Interviewer: The target is a polyketide cyclase from an unclassified Hydrogenophaga, or possibly one domain of it: MLIEHRITISTPPGPIFQIYADVPHWRQWDPDTRAATLDGPLAAGSRGTLTPTQGNTVPMVVTFADPARGFTVESRIPLLLRMVFEHEMTPLGPSQTEVVHRVTLSGLLSSLIGPALKRQLDAGLPVTLARLKQMAETGSPD

The starting antibody Fv, numbered sequentially along each chain, is: VH: EVQLQQSGPELVKPGASVKISCKASGYSFTFILVNWVKQSHGKSLEWIGNIFTFFGLISYNQKFKGKATLTVDKSSTTAYMELRSLTSEDSAVYYCTRLGDNSPGMAYWGQGTTLTVSS VL: DIVMTQSHKFMSTSVGDRVSITCKASQDVKNHLAWYQQKPGQSPKLLIYSADSRYTGVPDRFTGSGSGTDFTFTISSVQAEDLAVYYCQQSSGDTQTFGGGTKLEIK

The two are predicted to dock like this:
Amino acid sequence: MLIEHRITISTPPGPIFQIYADVPHWRQWDPDTRAATLDGPLAAGSRGTLTPTQGNTVPMVVTFADPARGFTVESRIPLLLRMVFEHEMTPLGPSQTEVVHRVTLSGLLSSLIGPALKRQLDAGLPVTLARLKQMAETGSPD
Amino acid sequence: EVQLQQSGPELVKPGASVKISCKASGYSFTFILVNWVKQSHGKSLEWIGNIFTFFGLISYNQKFKGKATLTVDKSSTTAYMELRSLTSEDSAVYYCTRLGDNSPGMAYWGQGTTLTVSS
Amino acid sequence: DIVMTQSHKFMSTSVGDRVSITCKASQDVKNHLAWYQQKPGQSPKLLIYSADSRYTGVPDRFTGSGSGTDFTFTISSVQAEDLAVYYCQQSSGDTQTFGGGTKLEIK
């Protein structure tokens, strides 16, 4: 199961990635996240926790990060559930970036919780992307 | 070792509301998918909905939207179902369930809560 | 909603017999099917999940088979303690649904 939303942001990728890399302040652009931690930089192999605004603190691992391309985190319950959160940046021009946030769900529980998760993410991801856009664009050259 | 202990039987009047509790014991994880199931006398089982505590995700059977409200108190590992605007059609045994540790099936069931709606 | 049909509400059998209970889904549910046993005055008990997987502690005489829309639950040699109502249940759709149940009786 896959849930995907996108937005165009009027910046190059660098400023957007700086917002992503500021992990303790993710709740500023992602209202569904109350807190997040990493034991290192936003880089492949870093481990940490994610605390949603509703629900329990869960482990996460960064599986991909590139300042020009975005980052991916994974959270799982062994055998039962695997969630992959992709944050993809694609330049559209010198001051314009397409941002895609994508959630992939697999494992034995995916069919049971997928429809509810899709409803929540279809409502939440556009808001998250709009806040990310505002933060990235208002942080430009002053 | 895993137990789901439900609150006791309820005898209520039409139009009232009731809140049934389901307390989990015997395990350390708070990642649970709690289902609620209705069984009217002499009839099959009906899935009411579930709550997945990982993200606070709630799903309802459309038939029970507006009738049932599902919540969880994470600090006490207790799930709740509130039924409102009760009628005689709501008289039934209500179960809470959770999935098995390595299975998508409802492996753990509470003892059931008998609700009788009577004028 | 996906309708789950158990064609027999009652089945009579004798101890030692082989018995099969069928369940048909109105739509493809893949292998997202479970079987439950319910004895009088008790909560349902999970026997089979994912169409053909026995849950922990379930005796070998209980088996499940099928996929898609047609499913079968089999007791290879019925014992006295197997007298119960058996329900199939799908978890593929947005709303989980149960079959009407099949009551197994001894002659």

Every structure and binding effect discussed here is computed, not measured.

What does heavy D101Y do?

Designer: Heavy D101, in CDR-H3, only grazes the target's L80. The mutation is predicted to be neutral, so the starting design stays. The tyrosine finds no lasting contact, which suggests that a larger side chain here has little to reach for.

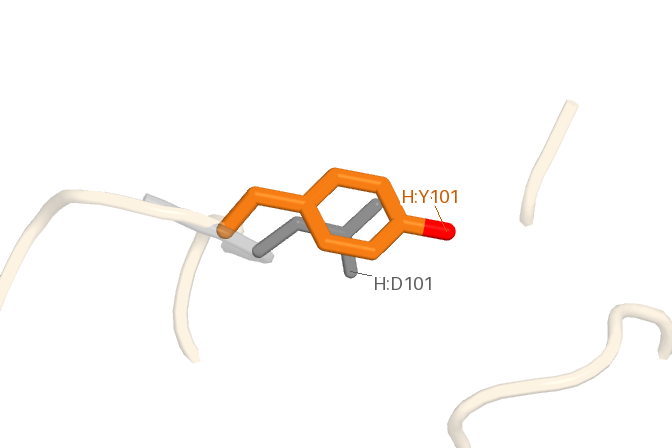
Heavy D101Y, with the old side chain in gray and the new one in orange; target residues, blue in close-ups, are too distant to be drawn here. In every panel, a dashed line is a polar contact in that particular model; the discussion ignores those that don't recur across predictions.

Interviewer: What about light H32Q?

Designer: Light H32, in CDR-L1, rests against the target's S111. The mutant ranks about level with the starting design and is not kept. Glutamine hydrogen-bonds to S111, and heavy F55 and N102 gain contacts with the target's F85 and L79, respectively. However, heavy F54 loses a backbone hydrogen bond to the target's N56, and heavy K74 comes near the target's R34, another positive charge. The gains and losses may cancel.

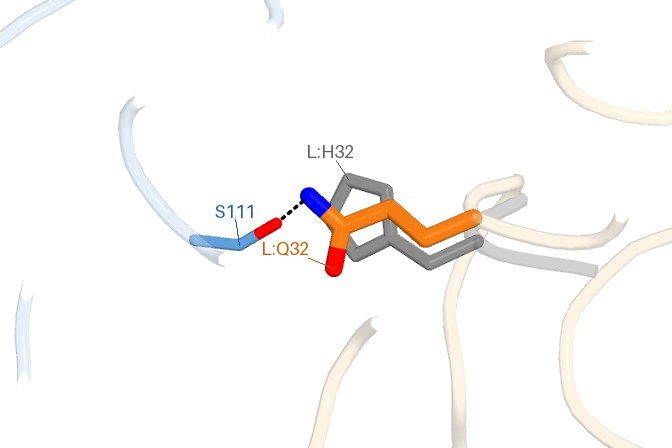
Light H32Q beside the target's S111.

Interviewer: Heavy F55R trades an aromatic ring for a positive charge. How does it fare?

Designer: Heavy F55, in CDR-H2, lies against the target's P52, M83 and L117. The mutant is a far better predicted binder and becomes the best design so far. Arginine keeps the P52 contact, forms a salt bridge with the target's D32, and hydrogen-bonds to the target's Q120 and the backbone of Q54. Nearby, heavy F54 gains the target's L81 but loses its backbone bond to N56, and heavy L33 loosens from the target's L112. The site probably suits arginine because its long stem can still pack while its charged tip reaches polar partners that phenylalanine cannot satisfy.

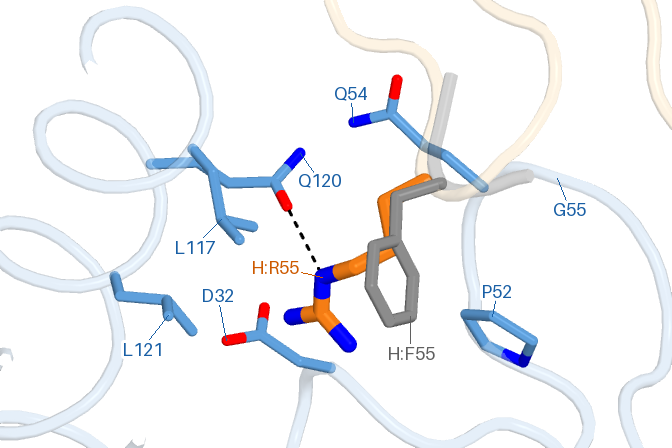
Heavy F55R among target residues including D32, P52, Q54 and Q120.

Interviewer: With that arginine in place, what happens with heavy F52W?

Designer: Heavy F52, also in CDR-H2, sits against the target's hydrophobic I77, L109 and I113. Tryptophan is expected to reduce affinity sharply, so phenylalanine stays. The prediction cannot place this mutant reliably, leaving no new contacts to interpret. The larger ring may simply not fit.

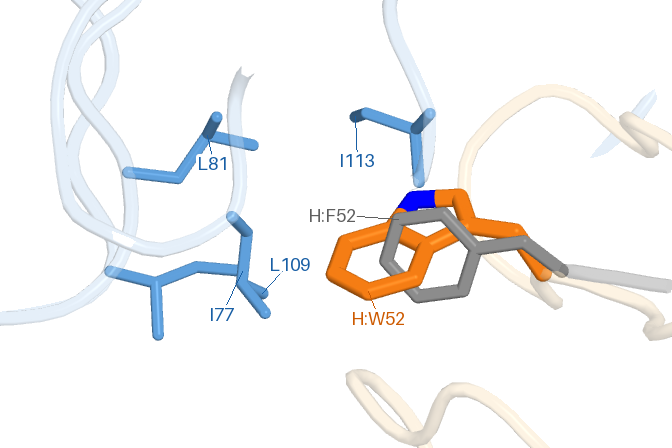
Heavy F52W with the target's I77, L81, L109 and I113.

Interviewer: And heavy F52I together with heavy G56L?

Designer: Heavy F52 starts on that same patch, while heavy G56, in the same loop, brushes the target's Q54 and G55. The pair comes out far behind in the prediction and is dropped. Isoleucine holds only I113, and leucine meets Q54. Heavy L99 and P104 gain contacts, but heavy F31, R55 and L57 lose their packing against the target's V58, P52 and I113, respectively. Isoleucine may underfill the site, or replacing glycine may distort the loop; this mutant cannot separate the two.

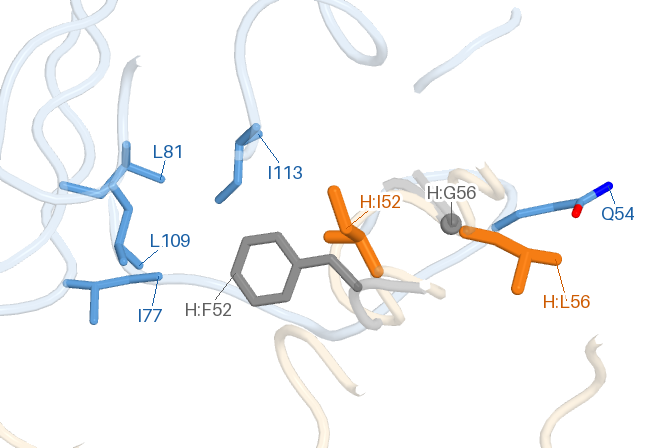
Heavy F52I and G56L with target residues including Q54, I77, L109 and I113.

Interviewer: What does a proline do, in heavy L99P?

Designer: Heavy L99, in CDR-H3, touches the target's L112. The mutant ranks about the same as the best design so far, and leucine stays. Proline contacts the target's L109 instead, heavy S59 gains a hydrogen bond to the target's R119, and heavy F52 loses the target's I77. It looks like an even exchange.

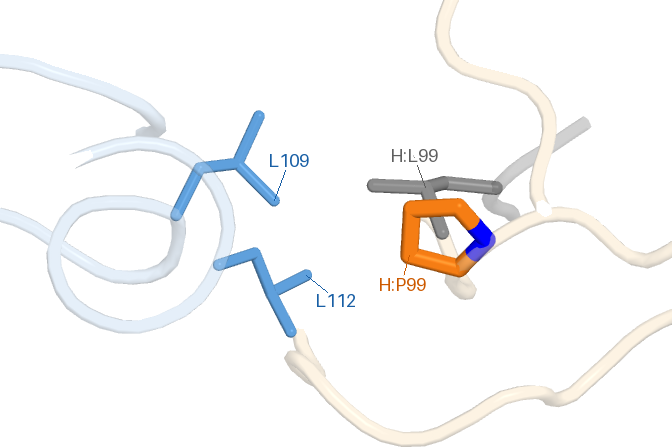
Heavy L99P with the target's L109 and L112.

Interviewer: How about light S91F with light D94E?

Designer: Both are in CDR-L3. Light S91 makes a backbone hydrogen bond to the target's S111, and light D94 leans on the target's P115. The pair is predicted to be beneficial, and both mutations are carried forward. Glutamate keeps P115 and adds a salt bridge to the target's R119, while phenylalanine only skims the target's S111 and L112. The heavy chain also resettles: its F31 gains the target's M83, its F52 trades the target's L109 for L81, and its F54 trades L81 for P52. Glutamate's longer reach is a plausible explanation, though neither mutation is tested alone.

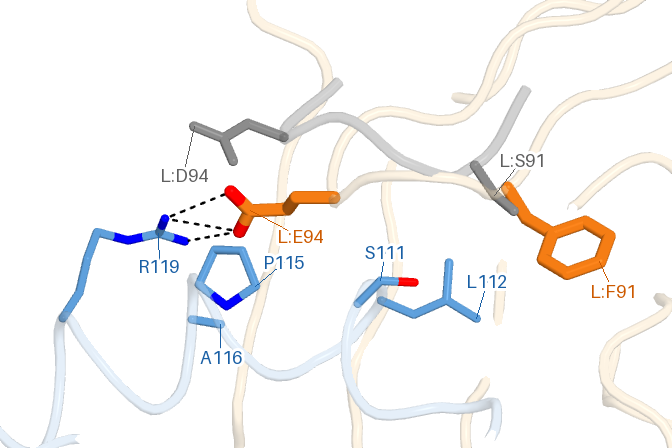
Light S91F and D94E with target residues including S111, P115 and R119.

Interviewer: What comes of heavy S59I on that background?

Designer: Heavy S59, in CDR-H2, lies just within reach of the target's L112, A116 and R119. The mutant is a much poorer predicted binder, so serine remains. Isoleucine packs against A116, and heavy F31 loses the target's M83. A branched, nonpolar side chain may crowd this helix, but the contact changes hardly explain so large a drop.

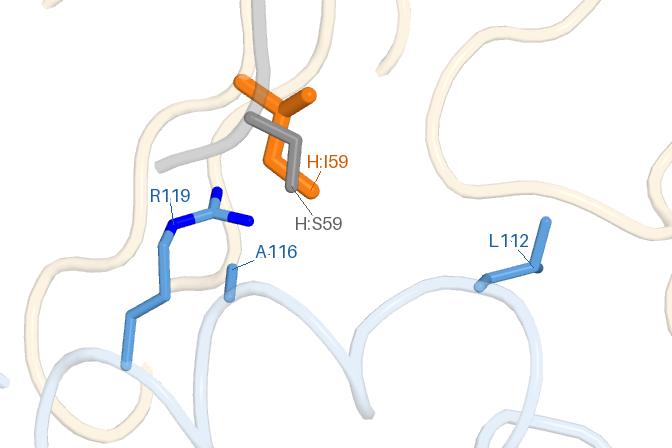
Heavy S59I with the target's L112, A116 and R119.

Interviewer: And heavy N102W combined with light H32T?

Designer: Heavy N102, in CDR-H3, rests on the target's L79, and light H32 now has only a glancing contact with the target's S111. This mutant ranks worse and is set aside. Tryptophan still rests on L79 and threonine still grazes S111, so the contacts reveal neither the cause nor which mutation is responsible.

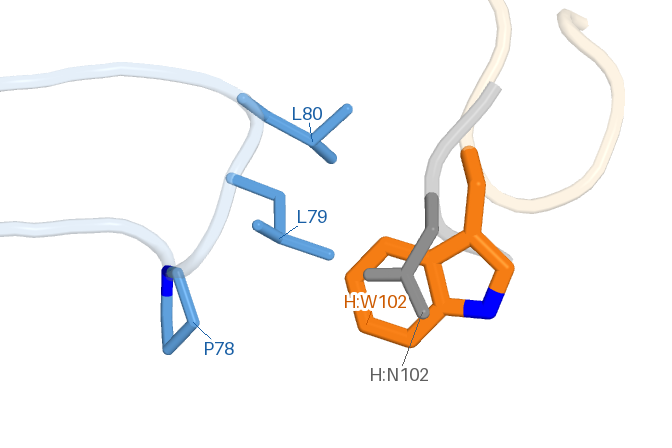
Heavy N102W with the target's P78, L79 and L80.

Interviewer: What is the prediction for heavy T53Y?

Designer: Heavy T53, in CDR-H2, hydrogen-bonds to the target's N56 through both backbone and side chain. The mutation comes out neutral in the prediction and is not adopted. Tyrosine retains only the bond between the backbones, which suggests that threonine's side-chain bond is dispensable.

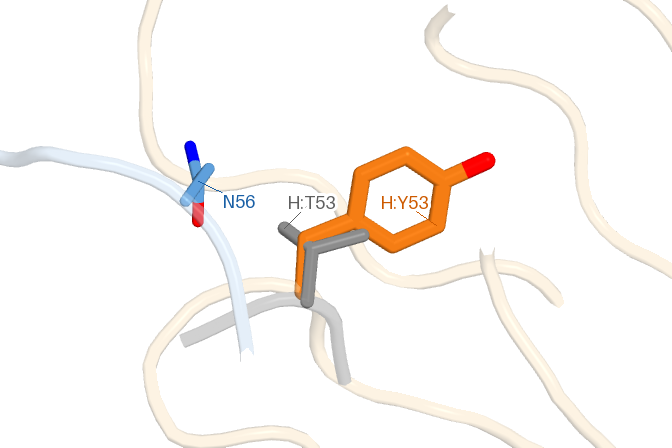
Heavy T53Y beside the target's N56.

Interviewer: Heavy L57G removes a side chain. What follows?

Designer: Heavy L57, in CDR-H2, lies along a target helix, touching A116, L117 and Q120. The mutation is predicted to be strongly deleterious, and leucine is retained. No dependable bound arrangement emerges for the mutant. Glycine presumably gives up the packing on the helix and may also loosen the loop that carries heavy R55.

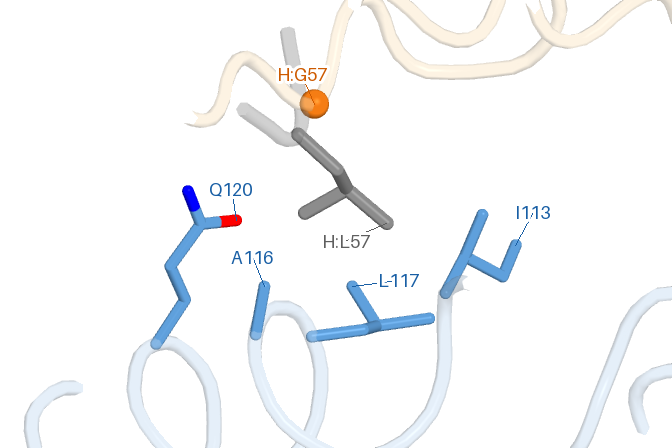
Heavy L57G with the target's I113, A116, L117 and Q120.

Interviewer: How does heavy F52V do alongside heavy S59G?

Designer: In the best design so far, heavy F52 contacts the target's L81 and I113, and heavy S59 lightly touches the target's L112, A116 and R119. The pair ranks far worse and is not kept. Valine reaches only I113, and glycine has no stable partner. Heavy F31 also loses the target's V58 and M83, and heavy F54 loses the target's P52. Either mutation could be responsible, but together with the tryptophan and isoleucine mutants, this suggests that phenylalanine has the size and shape that heavy position 52 needs.

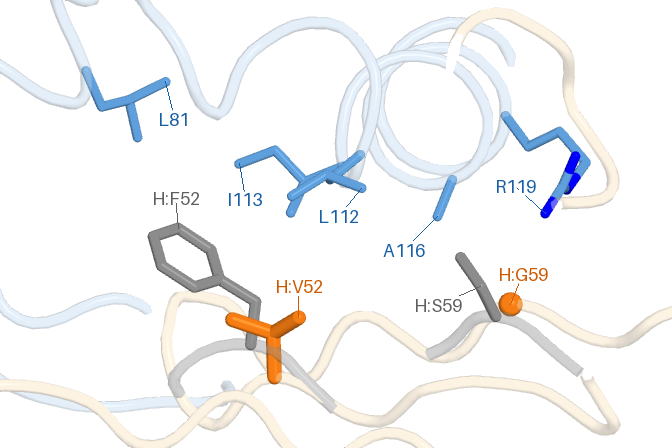
Heavy F52V and S59G with target residues including L81, I113, A116 and R119.

Interviewer: What about heavy L33I with light E94Q?

Designer: Heavy L33, in CDR-H1, skirts the target's L109, L112 and I113. Light E94 touches the target's P115 and pairs with its R119. The mutant is expected to reduce affinity greatly, so neither mutation is taken up. Isoleucine stays loosely near L109 and I113, while glutamine keeps P115 but loses the salt bridge. Because glutamine is about the size of glutamate, the missing charge is a likely cause, although the heavy mutation may contribute.

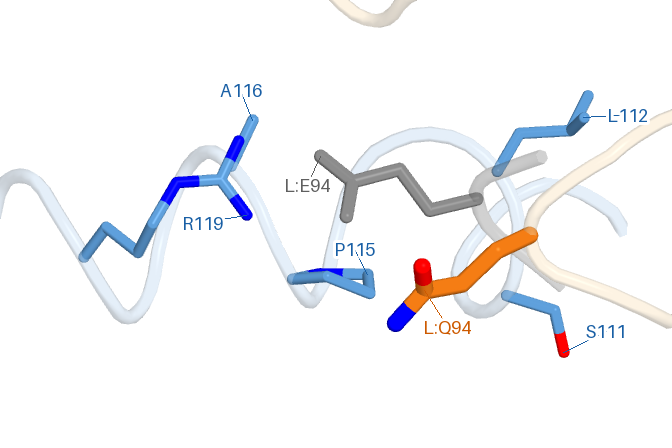
Light E94Q with target residues including P115 and R119.

Interviewer: And light S92R?

Designer: Light S92, in CDR-L3, makes a backbone hydrogen bond to the target's S111. The mutant comes out ahead in the prediction and becomes the best design so far. Arginine preserves that bond and also packs against S111. No salt bridge appears, so the gain may come from the longer side chain covering more surface.

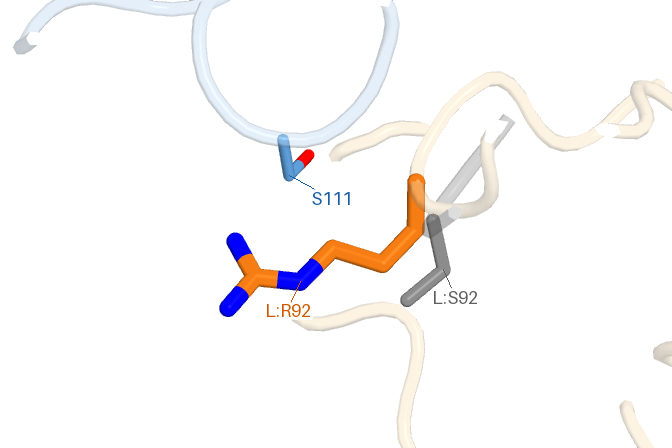
Light S92R beside the target's S111.

Interviewer: Which design is best overall?

Designer: The one carrying heavy F55R with light S91F, S92R and D94E. It is a far better predicted binder than the starting design, and its interface is modelled with confidence: VH: EVQLQQSGPELVKPGASVKISCKASGYSFTFILVNWVKQSHGKSLEWIGNIFTFRGLISYNQKFKGKATLTVDKSSTTAYMELRSLTSEDSAVYYCTRLGDNSPGMAYWGQGTTLTVSS VL: DIVMTQSHKFMSTSVGDRVSITCKASQDVKNHLAWYQQKPGQSPKLLIYSADSRYTGVPDRFTGSGSGTDFTFTISSVQAEDLAVYYCQQFRGETQTFGGGTKLEIK

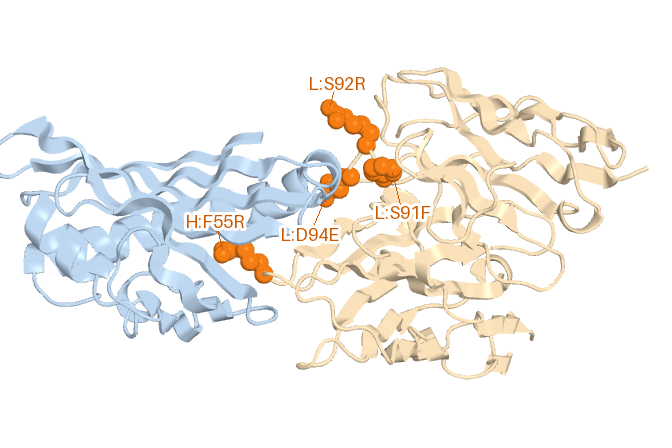
The whole final complex, with the target in pale blue, the binder in pale orange and the side chains that differ from the start as orange spheres.

Interviewer: What does this target want from a binder?

Designer: The predictions favor a hydrophobic center flanked by matched charges. Heavy F31 and F54 cover the target's surface around V58 and M83, heavy F52 meets its L81 and I113, and heavy L57 lies along its helix at A116 and L117. Around them, the favored residues are arginine at heavy 55 for the target's D32 and Q120, glutamate at light 94 for the target's R119, and arginine at light 92 to pack against the target's S111.

The predictions argue against enlarging heavy F52, stripping heavy L57 of its side chain, or putting isoleucine at heavy 59. Shrinking heavy F52 and neutralizing light E94 also look unfavorable, though that evidence comes from paired mutations. Heavy positions 53, 99 and 101 tolerate the substitutions tried, with no predicted gain.